A binder for this site on the Nitzschia large ribosomal subunit protein uL22c faces a mixed chemical problem. The largely helical surface sets aromatic and aliphatic side chains among many basic groups and a few acidic ones, so a partner has to cover nonpolar patches while accommodating the charges beside them. All structures and outcomes described here are model predictions, not experimental results.

Target sequence: MKKLKKSTFTIKYIKMSPYKLRRVANQLKNCSYKQALKILEFSSYRAAFPLWKTLNSFVSNIIYQQNIKVDNIFIEQIFINEGPKQKKFRIASRGRIHKILKSTSHITMTLKYNI

Starting minibinder, 94 residues: MEKERRRALEKLLKALKKMDEKEVIEAKNKFIEAVEKKKEPLSLDEVDFIQDIFVIFIRVLVRKVDDDEFEELNKRLIKVHMKRKKEAEEAENQ

Predicted structure:
């Protein structure tokens, strides 16, 4: 009898604001892996690519470790936490240096699948 | 280097979108062959770039092939990527 398993993965320090990521990520909740890929393909938001990469990285760990079918993976939950701001320095006109704070994010996904 | 990588990925996406199903699969197979021909461990950065390229292929293929064919093609990409990633991680730890 196959068991249902859940795995939770987090990737930290994505260089994108939580707001931009949440706008796309909220569409992925309770989707199958294949449905999520199609949603991200049709999205015109820049946040789609980091989410593609993150989703595929997490799914790859499961498939490679467990040797299971892709059809059996579902996103149970996804949420975005705010990460630390990154200090960036930009050379402005006349050689002055401006300090810029850039948002970062942490992406957490809970994936469920059958072994 | 991030800007050059991003520009290359955007050019790849545009080129692949213009190809038909057979052409995209052939391009994928050629890229996989090139990745597999390298016998020495790749750096973690090179493996990360390979993953970016595979994501572009997946993004195009999800539109061009049916779900069963997509699953088979995606599994192939995943196996190639994860093998090289594990080799790179082992080499760095030595």
């Amino acid at each position: 009898m196959k068991k249902l398993k859940k795995s939770t993965f987090t990737i930290k320090y994505i260089k994108m604001s939580p707001y931009k990521l949440r706008r796309v990520a909220n569409q992925l909740k309770n989707c199958s892996y294949k449905q999520a890929l199609k949603i991200l393909e049709f999205s015109s938001y820049r946040a789609a690519f980091p989410l593609w990469k993150t989703l595929n990285s997490f799914v790859s760990n499961i498939i490679y470790q467990q040797n299971i079918k892709v059809d059996n993976i579902f996103i149970e939950q996804i949420f975005i936490n705010e990460g630390p701001k990154q200090k960036k320095f930009r050379i402005a006109s006349r050689g002055r240096i401006h300090k810029i704070l850039k948002s970062t994010s942490h992406i957490t996904m809970t994936l469920k699948y059958n072994i | 280097m991030e800007k050059e990588r991003r520009r290359a990925l955007e050019k790849l996406l545009k080129a692949l979108k213009k190809m038909d199903e057979k052409e995209v699969i052939e391009a994928k197979n050629k890229f996989i062959e090139a990745v597999e021909k390298k016998k020495e461990p790749l750096s973690l950065d090179e493996v990360d770039f390979i993953q970016d390229i595979f994501v572009i292929f997946i993004r195009v293929l999800v539109r061009k092939v049916d779900d069963d064919e997509f699953e088979e093609l995606n599994k192939r990409l995943i196996k190639v990527h994860m093998k090289r990633k594990k080799e790179a991680e082992e080499a760095e730890n030595q």

Each mutant is made from, and compared with, the best design so far, called the parent.

## Mutant 1: position 82

Where the binder takes the substitution methionine 82 to phenylalanine, its predicted affinity slips. Met82, on helix 4, lies against target Ser60, Asn61 and Tyr64, whereas the mutant cannot be placed reliably on the target. A rigid ring may follow this surface less well than a flexible chain. The parent is kept.

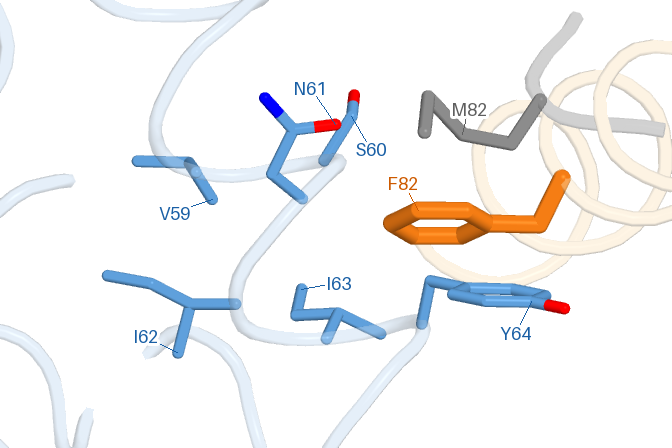
Methionine 82 to phenylalanine near target Ser60, Asn61 and Tyr64, with the old side chain gray, the new one orange and target residues blue. In every panel, a dashed line is a polar contact in that particular model; the text counts only contacts that most of the models share.

## Mutant 2: position 70

A change is made to binder helix 4: phenylalanine 70 to histidine. The computed outcome for binding is a decline. Phe70 rests on target Leu37, and the mutant's binding arrangement is uncertain. A smaller, more polar ring is plausibly a poorer partner for leucine, and Phe70 stays.

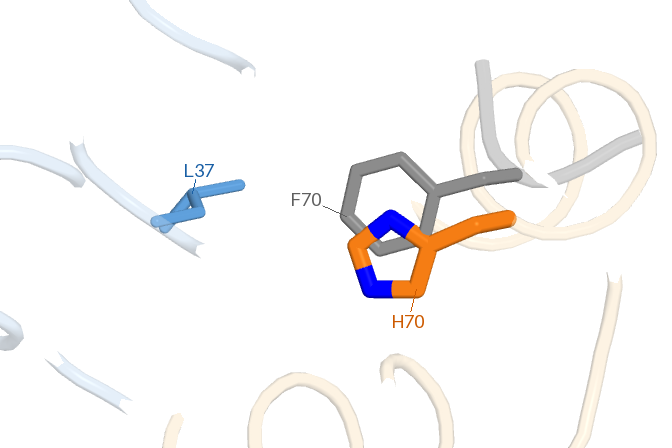
Phenylalanine 70 to histidine, shown with target Leu37.

## Mutant 3: position 78

For isoleucine 78 to tyrosine, the modelled effect on binding is unfavorable. Ile78, on binder helix 4, sits against target Ser60 and Ile63. No dependable complex emerges for the mutant, so crowding by the much larger side chain is only an inference. The substitution is dropped.

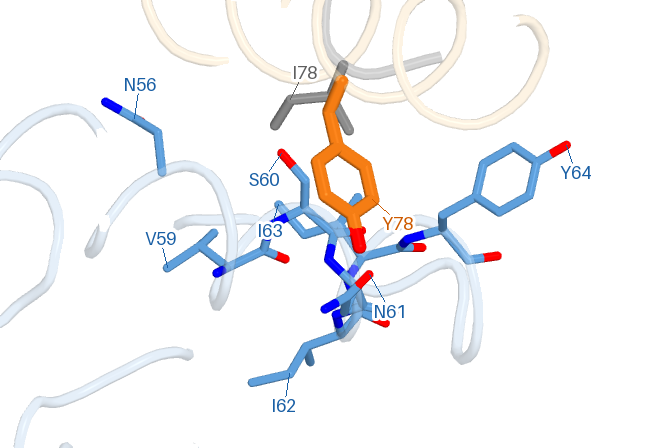
Isoleucine 78 to tyrosine, with the mutant laid onto the parent's pose beside target Ser60, Ile63 and Tyr64.

## Mutant 4: position 62

Valine 62 to tyrosine in the binder is expected to lower affinity for the target. From helix 3, Val62 contacts target Lys38 and Glu41. The mutant's placement is unresolved, but a bulky ring may not fit where valine meets these side chains. Val62 is retained.

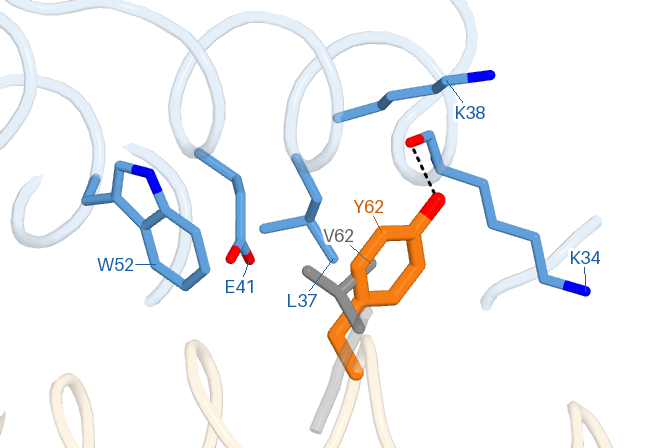
Valine 62 to tyrosine, with target Lys34, Leu37, Lys38, Glu41 and Trp52.

## Mutant 5: position 9

Once leucine 9 to phenylalanine is in the sequence, affinity is predicted to be lower. Leu9, on binder helix 1, only grazes target Phe49. A ring could in principle extend that contact, but the mutant yields no trustworthy geometry, and the contacts do not explain the decline. The parent stands.

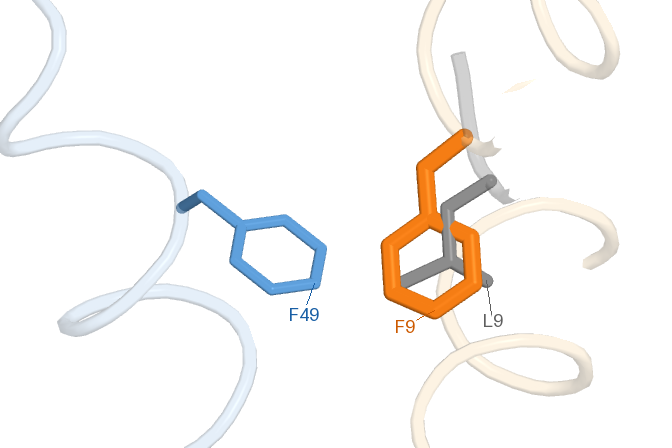
Leucine 9 to phenylalanine, shown with target Phe49.

## Mutant 6: position 75

Where lysine 75 is changed to arginine, the binder's predicted affinity is essentially preserved. Lys75, on helix 4, brushes the target loop at Ile68, Lys69 and Val70, while arginine donates a hydrogen bond to the Ile68 backbone. Such a bond may gain little over bonding to water. The parent keeps its lysine.

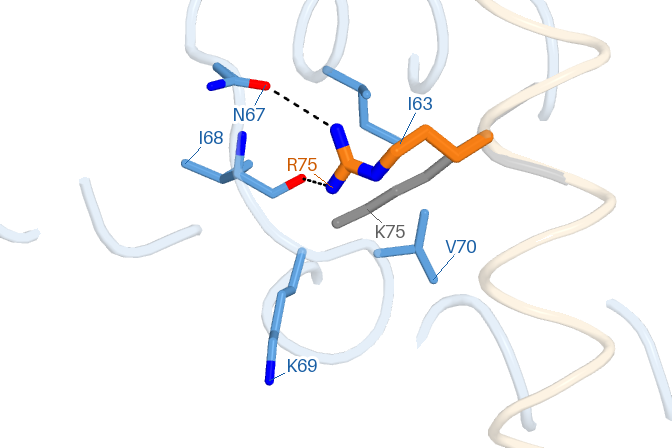
Lysine 75 to arginine, beside target Ile68, Lys69 and Val70.

## Mutant 7: position 74

Binder helix 4 receives the substitution asparagine 74 to leucine. The computed outcome for binding is an improvement. Asn74 hydrogen-bonds to target Tyr33; leucine gives up that bond and packs against both Tyr33 and Val70. Binder Lys75 also gains contact with target Ile63. This patch appears better served by nonpolar packing than by an amide. The Leu74 mutant becomes the parent.

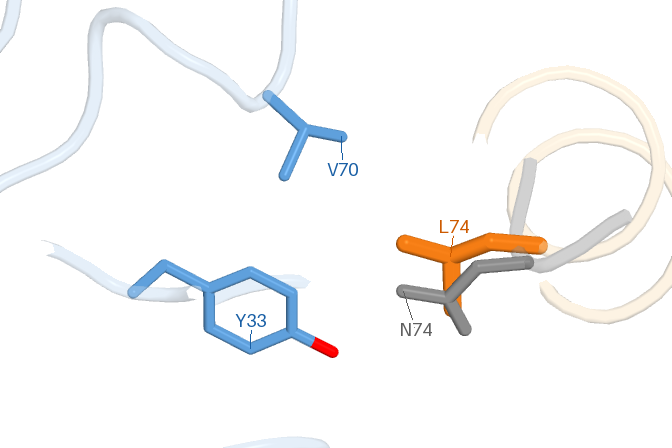
Asparagine 74 to leucine, with target Tyr33 and Val70.

## Mutant 8: position 78

For isoleucine 78 to valine, the modelled effect on binding is about neutral. Valine still meets target Ser60 and Ile63, so a branched side chain one carbon smaller seems sufficient. Binder Leu74 replaces Lys75 in contacting target Ile63, and binder Gln51 loses a hydrogen bond to the backbone of target Lys53. Ile78 remains in the parent.

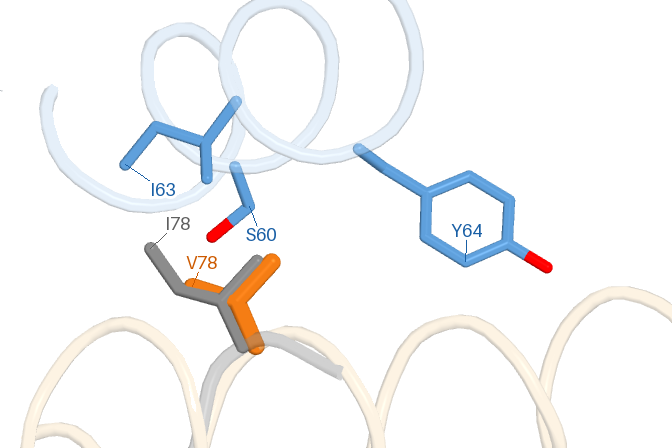
Isoleucine 78 to valine, with target Ser60, Ile63 and Tyr64.

## Mutant 9: position 63

Arginine 63 to tryptophan in binder helix 3 is expected to raise affinity for the target. In the parent, Arg63 lies against target Glu41 and Phe42. Tryptophan keeps both contacts and adds Lys38, whose long, positive side chain plausibly suits an indole better than another cation.

Binder Val62 and Phe70 gain contacts with target Leu37 and Lys34, respectively. These gains apparently outweigh the separation of binder Val55 from target Phe49 and the approach of binder Asp67 to the like-charged target Asp71. Trp63 is carried forward with Leu74.

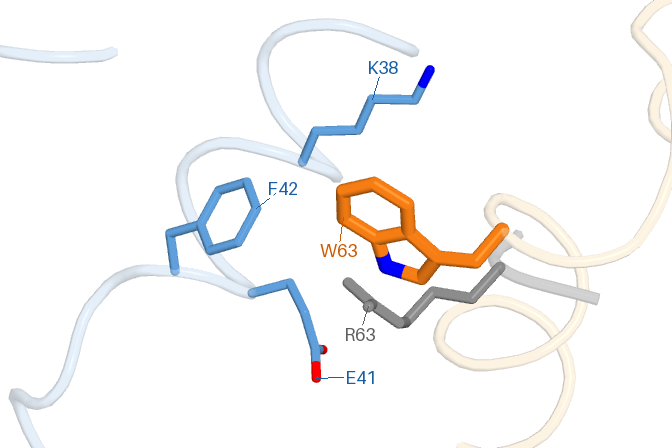
Arginine 63 to tryptophan, with target Lys38, Glu41 and Phe42.

## Mutant 10: position 82

Once methionine 82 to phenylalanine is introduced into the current parent, affinity is predicted to be much lower. Here binder Met82 touches only target Tyr64. Phenylalanine reaches Ser60 and Asn61 as well, and binder Ile78 gains contact with Tyr64. The added contacts do not explain the loss, but the ring has now fared poorly in two backgrounds. Met82 stays.

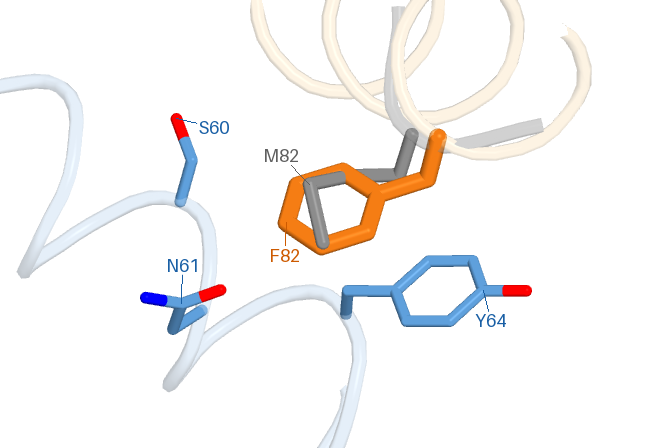
Methionine 82 to phenylalanine, with target Ser60, Asn61 and Tyr64.

## Mutant 11: position 59

Where arginine 59 is changed to tryptophan, the binder's predicted affinity falls sharply. Arg59, on helix 3, forms a salt bridge with target Glu41 and leans on Trp52. Tryptophan contacts target Leu40, Glu41 and Trp52, replacing the salt bridge with a hydrogen bond.

Elsewhere, binder Val55 meets target Asn56 and binder Glu71 bonds to the target Val70 backbone, while binder Lys75 loses its bond to target Ile68. These distant changes suggest that the bulky indole alters how the helices sit. It is not kept.

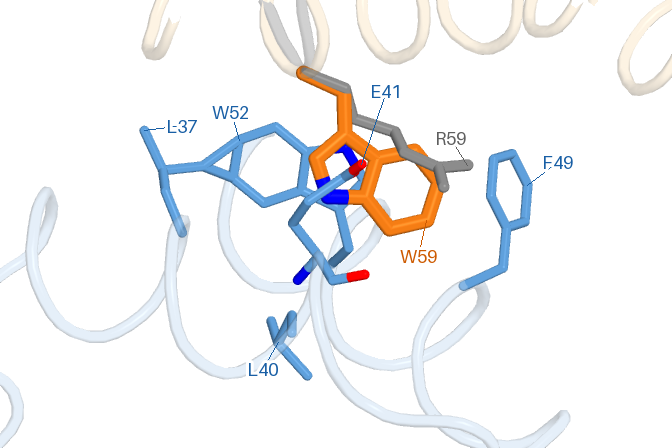
Arginine 59 to tryptophan, with target Leu40, Glu41 and Trp52.

## Mutant 12: position 71

A change is made to binder helix 4: glutamate 71 to methionine. The computed outcome for binding is a steep decline. Glu71 lies along target Lys69 and Val70, despite the nearby negative charge of target Asp71. Methionine instead contacts target Ile73, and the binder shifts.

Binder Val62 gains packing with target Lys34 and Lys38, and the binder Val65 backbone bonds to Lys34. However, the salt bridges from binder Lys17 to target Glu41 and from binder Asp48 to target Lys53 break, and binder Gln51 leaves Lys53. Glu71 may help hold the binder in register, and it is retained.

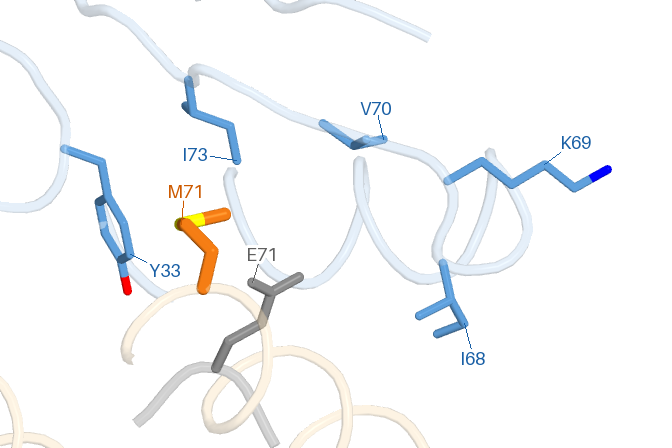
Glutamate 71 to methionine, with target Lys69, Val70 and Ile73.

## Mutant 13: position 75

For lysine 75 to glutamine, the modelled effect on binding is negligible. Binder Lys75 now touches target Ile63 and hydrogen-bonds to Asn67 and the Ile68 backbone; glutamine keeps only the backbone bond. Other changes may compensate: binder Val55 meets target Asn56, binder Glu71 bonds to the target Val70 backbone, and binder Asp67 moves away from target Asp71. A positive charge seems dispensable here, though the parent is unchanged.

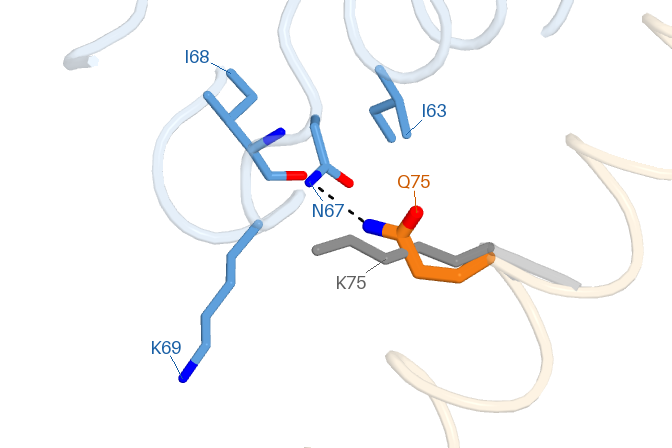
Lysine 75 to glutamine, with target Ile63, Asn67, Ile68 and Lys69.

## Mutant 14: position 74

Leucine 74 to phenylalanine in the binder is expected to lower affinity greatly. The ring keeps leucine's contacts with target Tyr33 and Val70 and reaches target Val59. Binder Val55 and Glu71 gain the same contacts as in the preceding mutant, but binder Val62 parts from target Leu37. The ring may be too large to seat well, although the contacts alone do not account for so large a loss. Leu74 stays.

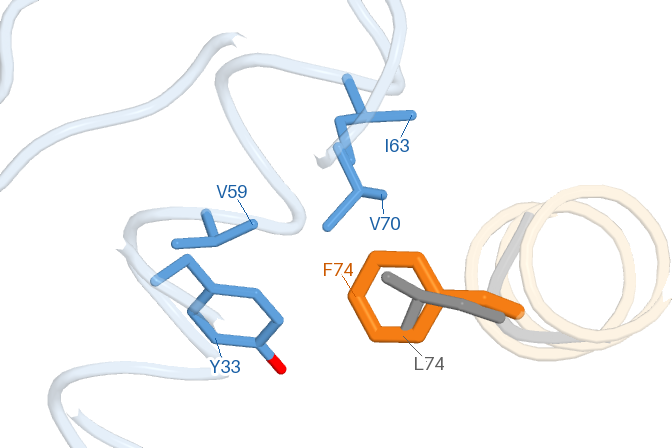
Leucine 74 to phenylalanine, with target Tyr33, Val59, Ile63 and Val70.

## Mutant 15: position 59

Once arginine 59 to aspartate is in the binder, affinity is predicted to be far lower. Arginine pairs with target Glu41 and rests on Trp52, whereas the mutant has no well-defined placement. A carboxylate would probably repel Glu41 and be costly to bury against the indole. The parent stands.

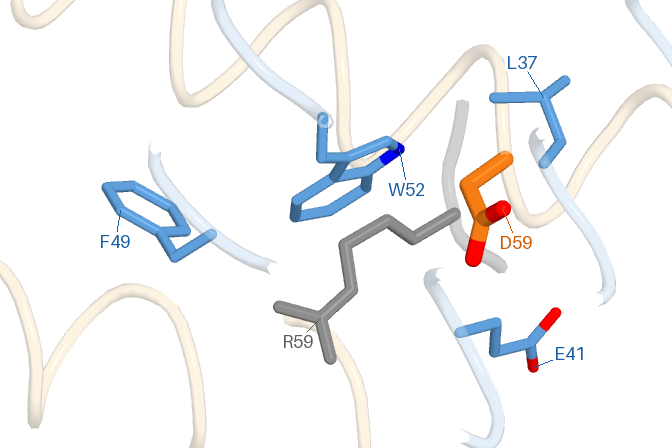
Arginine 59 to aspartate, with target Leu37, Glu41, Phe49 and Trp52.

## Mutant 16: position 78

Where isoleucine 78 is changed to alanine, the binder's predicted affinity drops steeply. Alanine still touches target Ser60 and Ile63, but a lone methyl group presumably fills too little of the space that isoleucine or valine occupies. Binder Val55 regains target Phe49, while binder Val62 loses target Leu37 and binder Lys75 loses its bond to the target Ile68 backbone. Ile78 is kept.

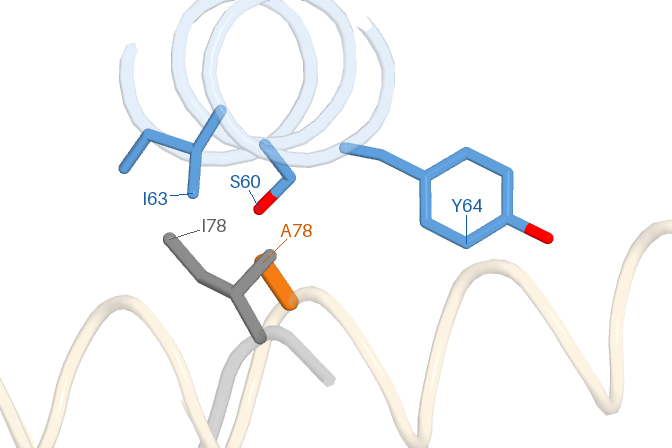
Isoleucine 78 to alanine, with target Ser60, Ile63 and Tyr64.

## Mutant 17: position 75

The binder receives the substitution lysine 75 to glutamate. The computed outcome for binding is a large decline. Lysine engages target Ile63, Asn67 and Ile68, while the mutant gives no reliable complex. Lysine, arginine and glutamine can all donate a hydrogen bond to the Ile68 backbone; glutamate cannot, and its charge may be unwelcome beside a carbonyl oxygen. Lys75 remains.

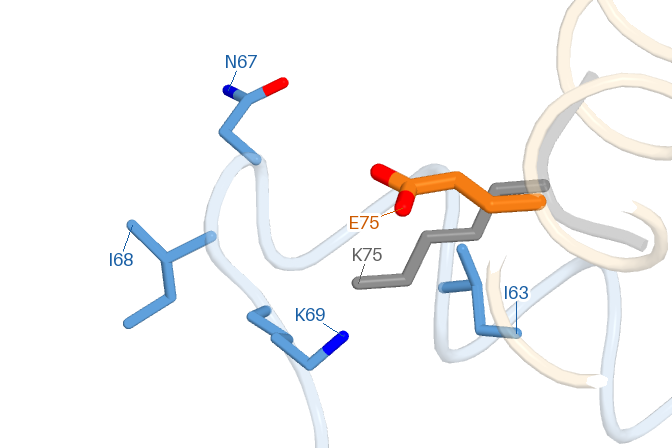
Lysine 75 to glutamate, with target Ile63, Asn67, Ile68 and Lys69.

## Mutant 18: position 48

For aspartate 48 to arginine, the modelled effect on binding is strongly unfavorable. Asp48, on binder helix 3, forms a salt bridge with target Lys53. How the mutant would dock is unclear, but reversing the charge likely turns attraction into repulsion. The substitution is discarded.

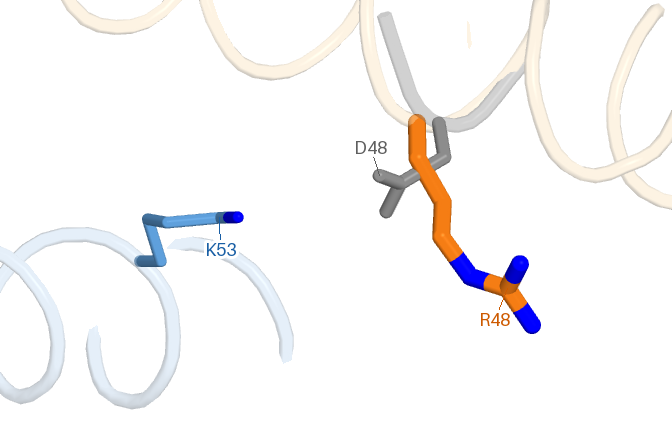
Aspartate 48 to arginine, shown with target Lys53.

## Mutant 19: position 59

Arginine 59 to valine in the binder is expected to raise affinity greatly. Valine gives up the salt bridge to target Glu41 but stays against Trp52. Binder helix 1 gains packing, with Leu9 on target Phe49 and both Glu10 and Leu13 on target Tyr45, while binder Trp63 loses target Phe42.

A compact nonpolar side chain may cover target Trp52 while leaving room for helix 1 to approach. That reading also fits the poor outcomes of bulky tryptophan and charged aspartate at this position. The valine is carried forward.

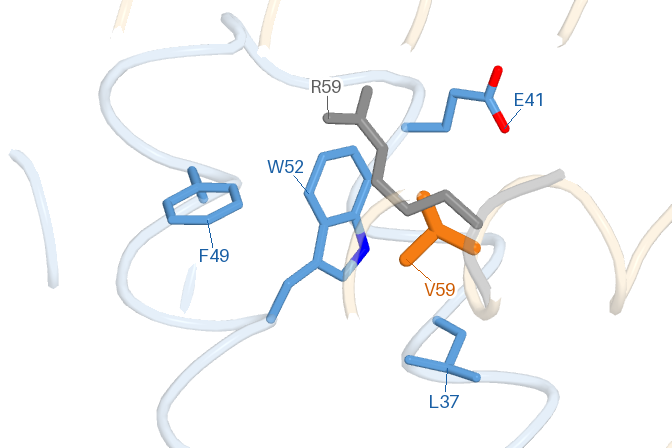
Arginine 59 to valine, with target Leu37, Glu41, Phe49 and Trp52.

## The resulting design and the site's preferences

The best design combines asparagine 74 to leucine, arginine 63 to tryptophan and arginine 59 to valine. Its predicted binding is far better than that of the starting design, and its interface is modelled with confidence.

Final sequence: MEKERRRALEKLLKALKKMDEKEVIEAKNKFIEAVEKKKEPLSLDEVDFIQDIFVIFIVVLVWKVDDDEFEELLKRLIKVHMKRKKEAEEAENQ

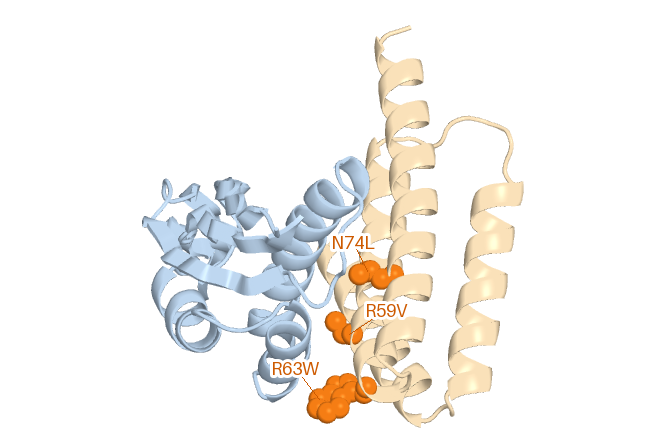
The whole final complex, with the target pale blue, the binder pale orange and the side chains that differ from the start as orange spheres.

On binder helix 3, the predictions favor compact nonpolar residues at position 59, against target Trp52, and at 62, against target Lys34, Leu37 and Lys38. They also favor tryptophan at 63, across target Lys38 and Glu41, and an acidic residue at 48, which joins binder Asp52 in pairing with target Lys53. Helix 1 adds packing on target Tyr45 and Phe49.

On helix 4, they favor nonpolar side chains of matched size: phenylalanine at 70, leucine at 74 against target Tyr33 and Val70, isoleucine or valine at 78 against target Ser60 and Ile63, and methionine at 82 against target Tyr64. Along the target loop, they favor glutamate at binder position 71 and a hydrogen-bond donor at 75.

The predictions disfavor the aromatic replacements tried at binder positions 9, 59, 62, 74, 78 and 82, even where these add contacts. They likewise weigh against histidine at 70, methionine at 71, alanine at 78, negative charge at 59 or 75, and positive charge at 48.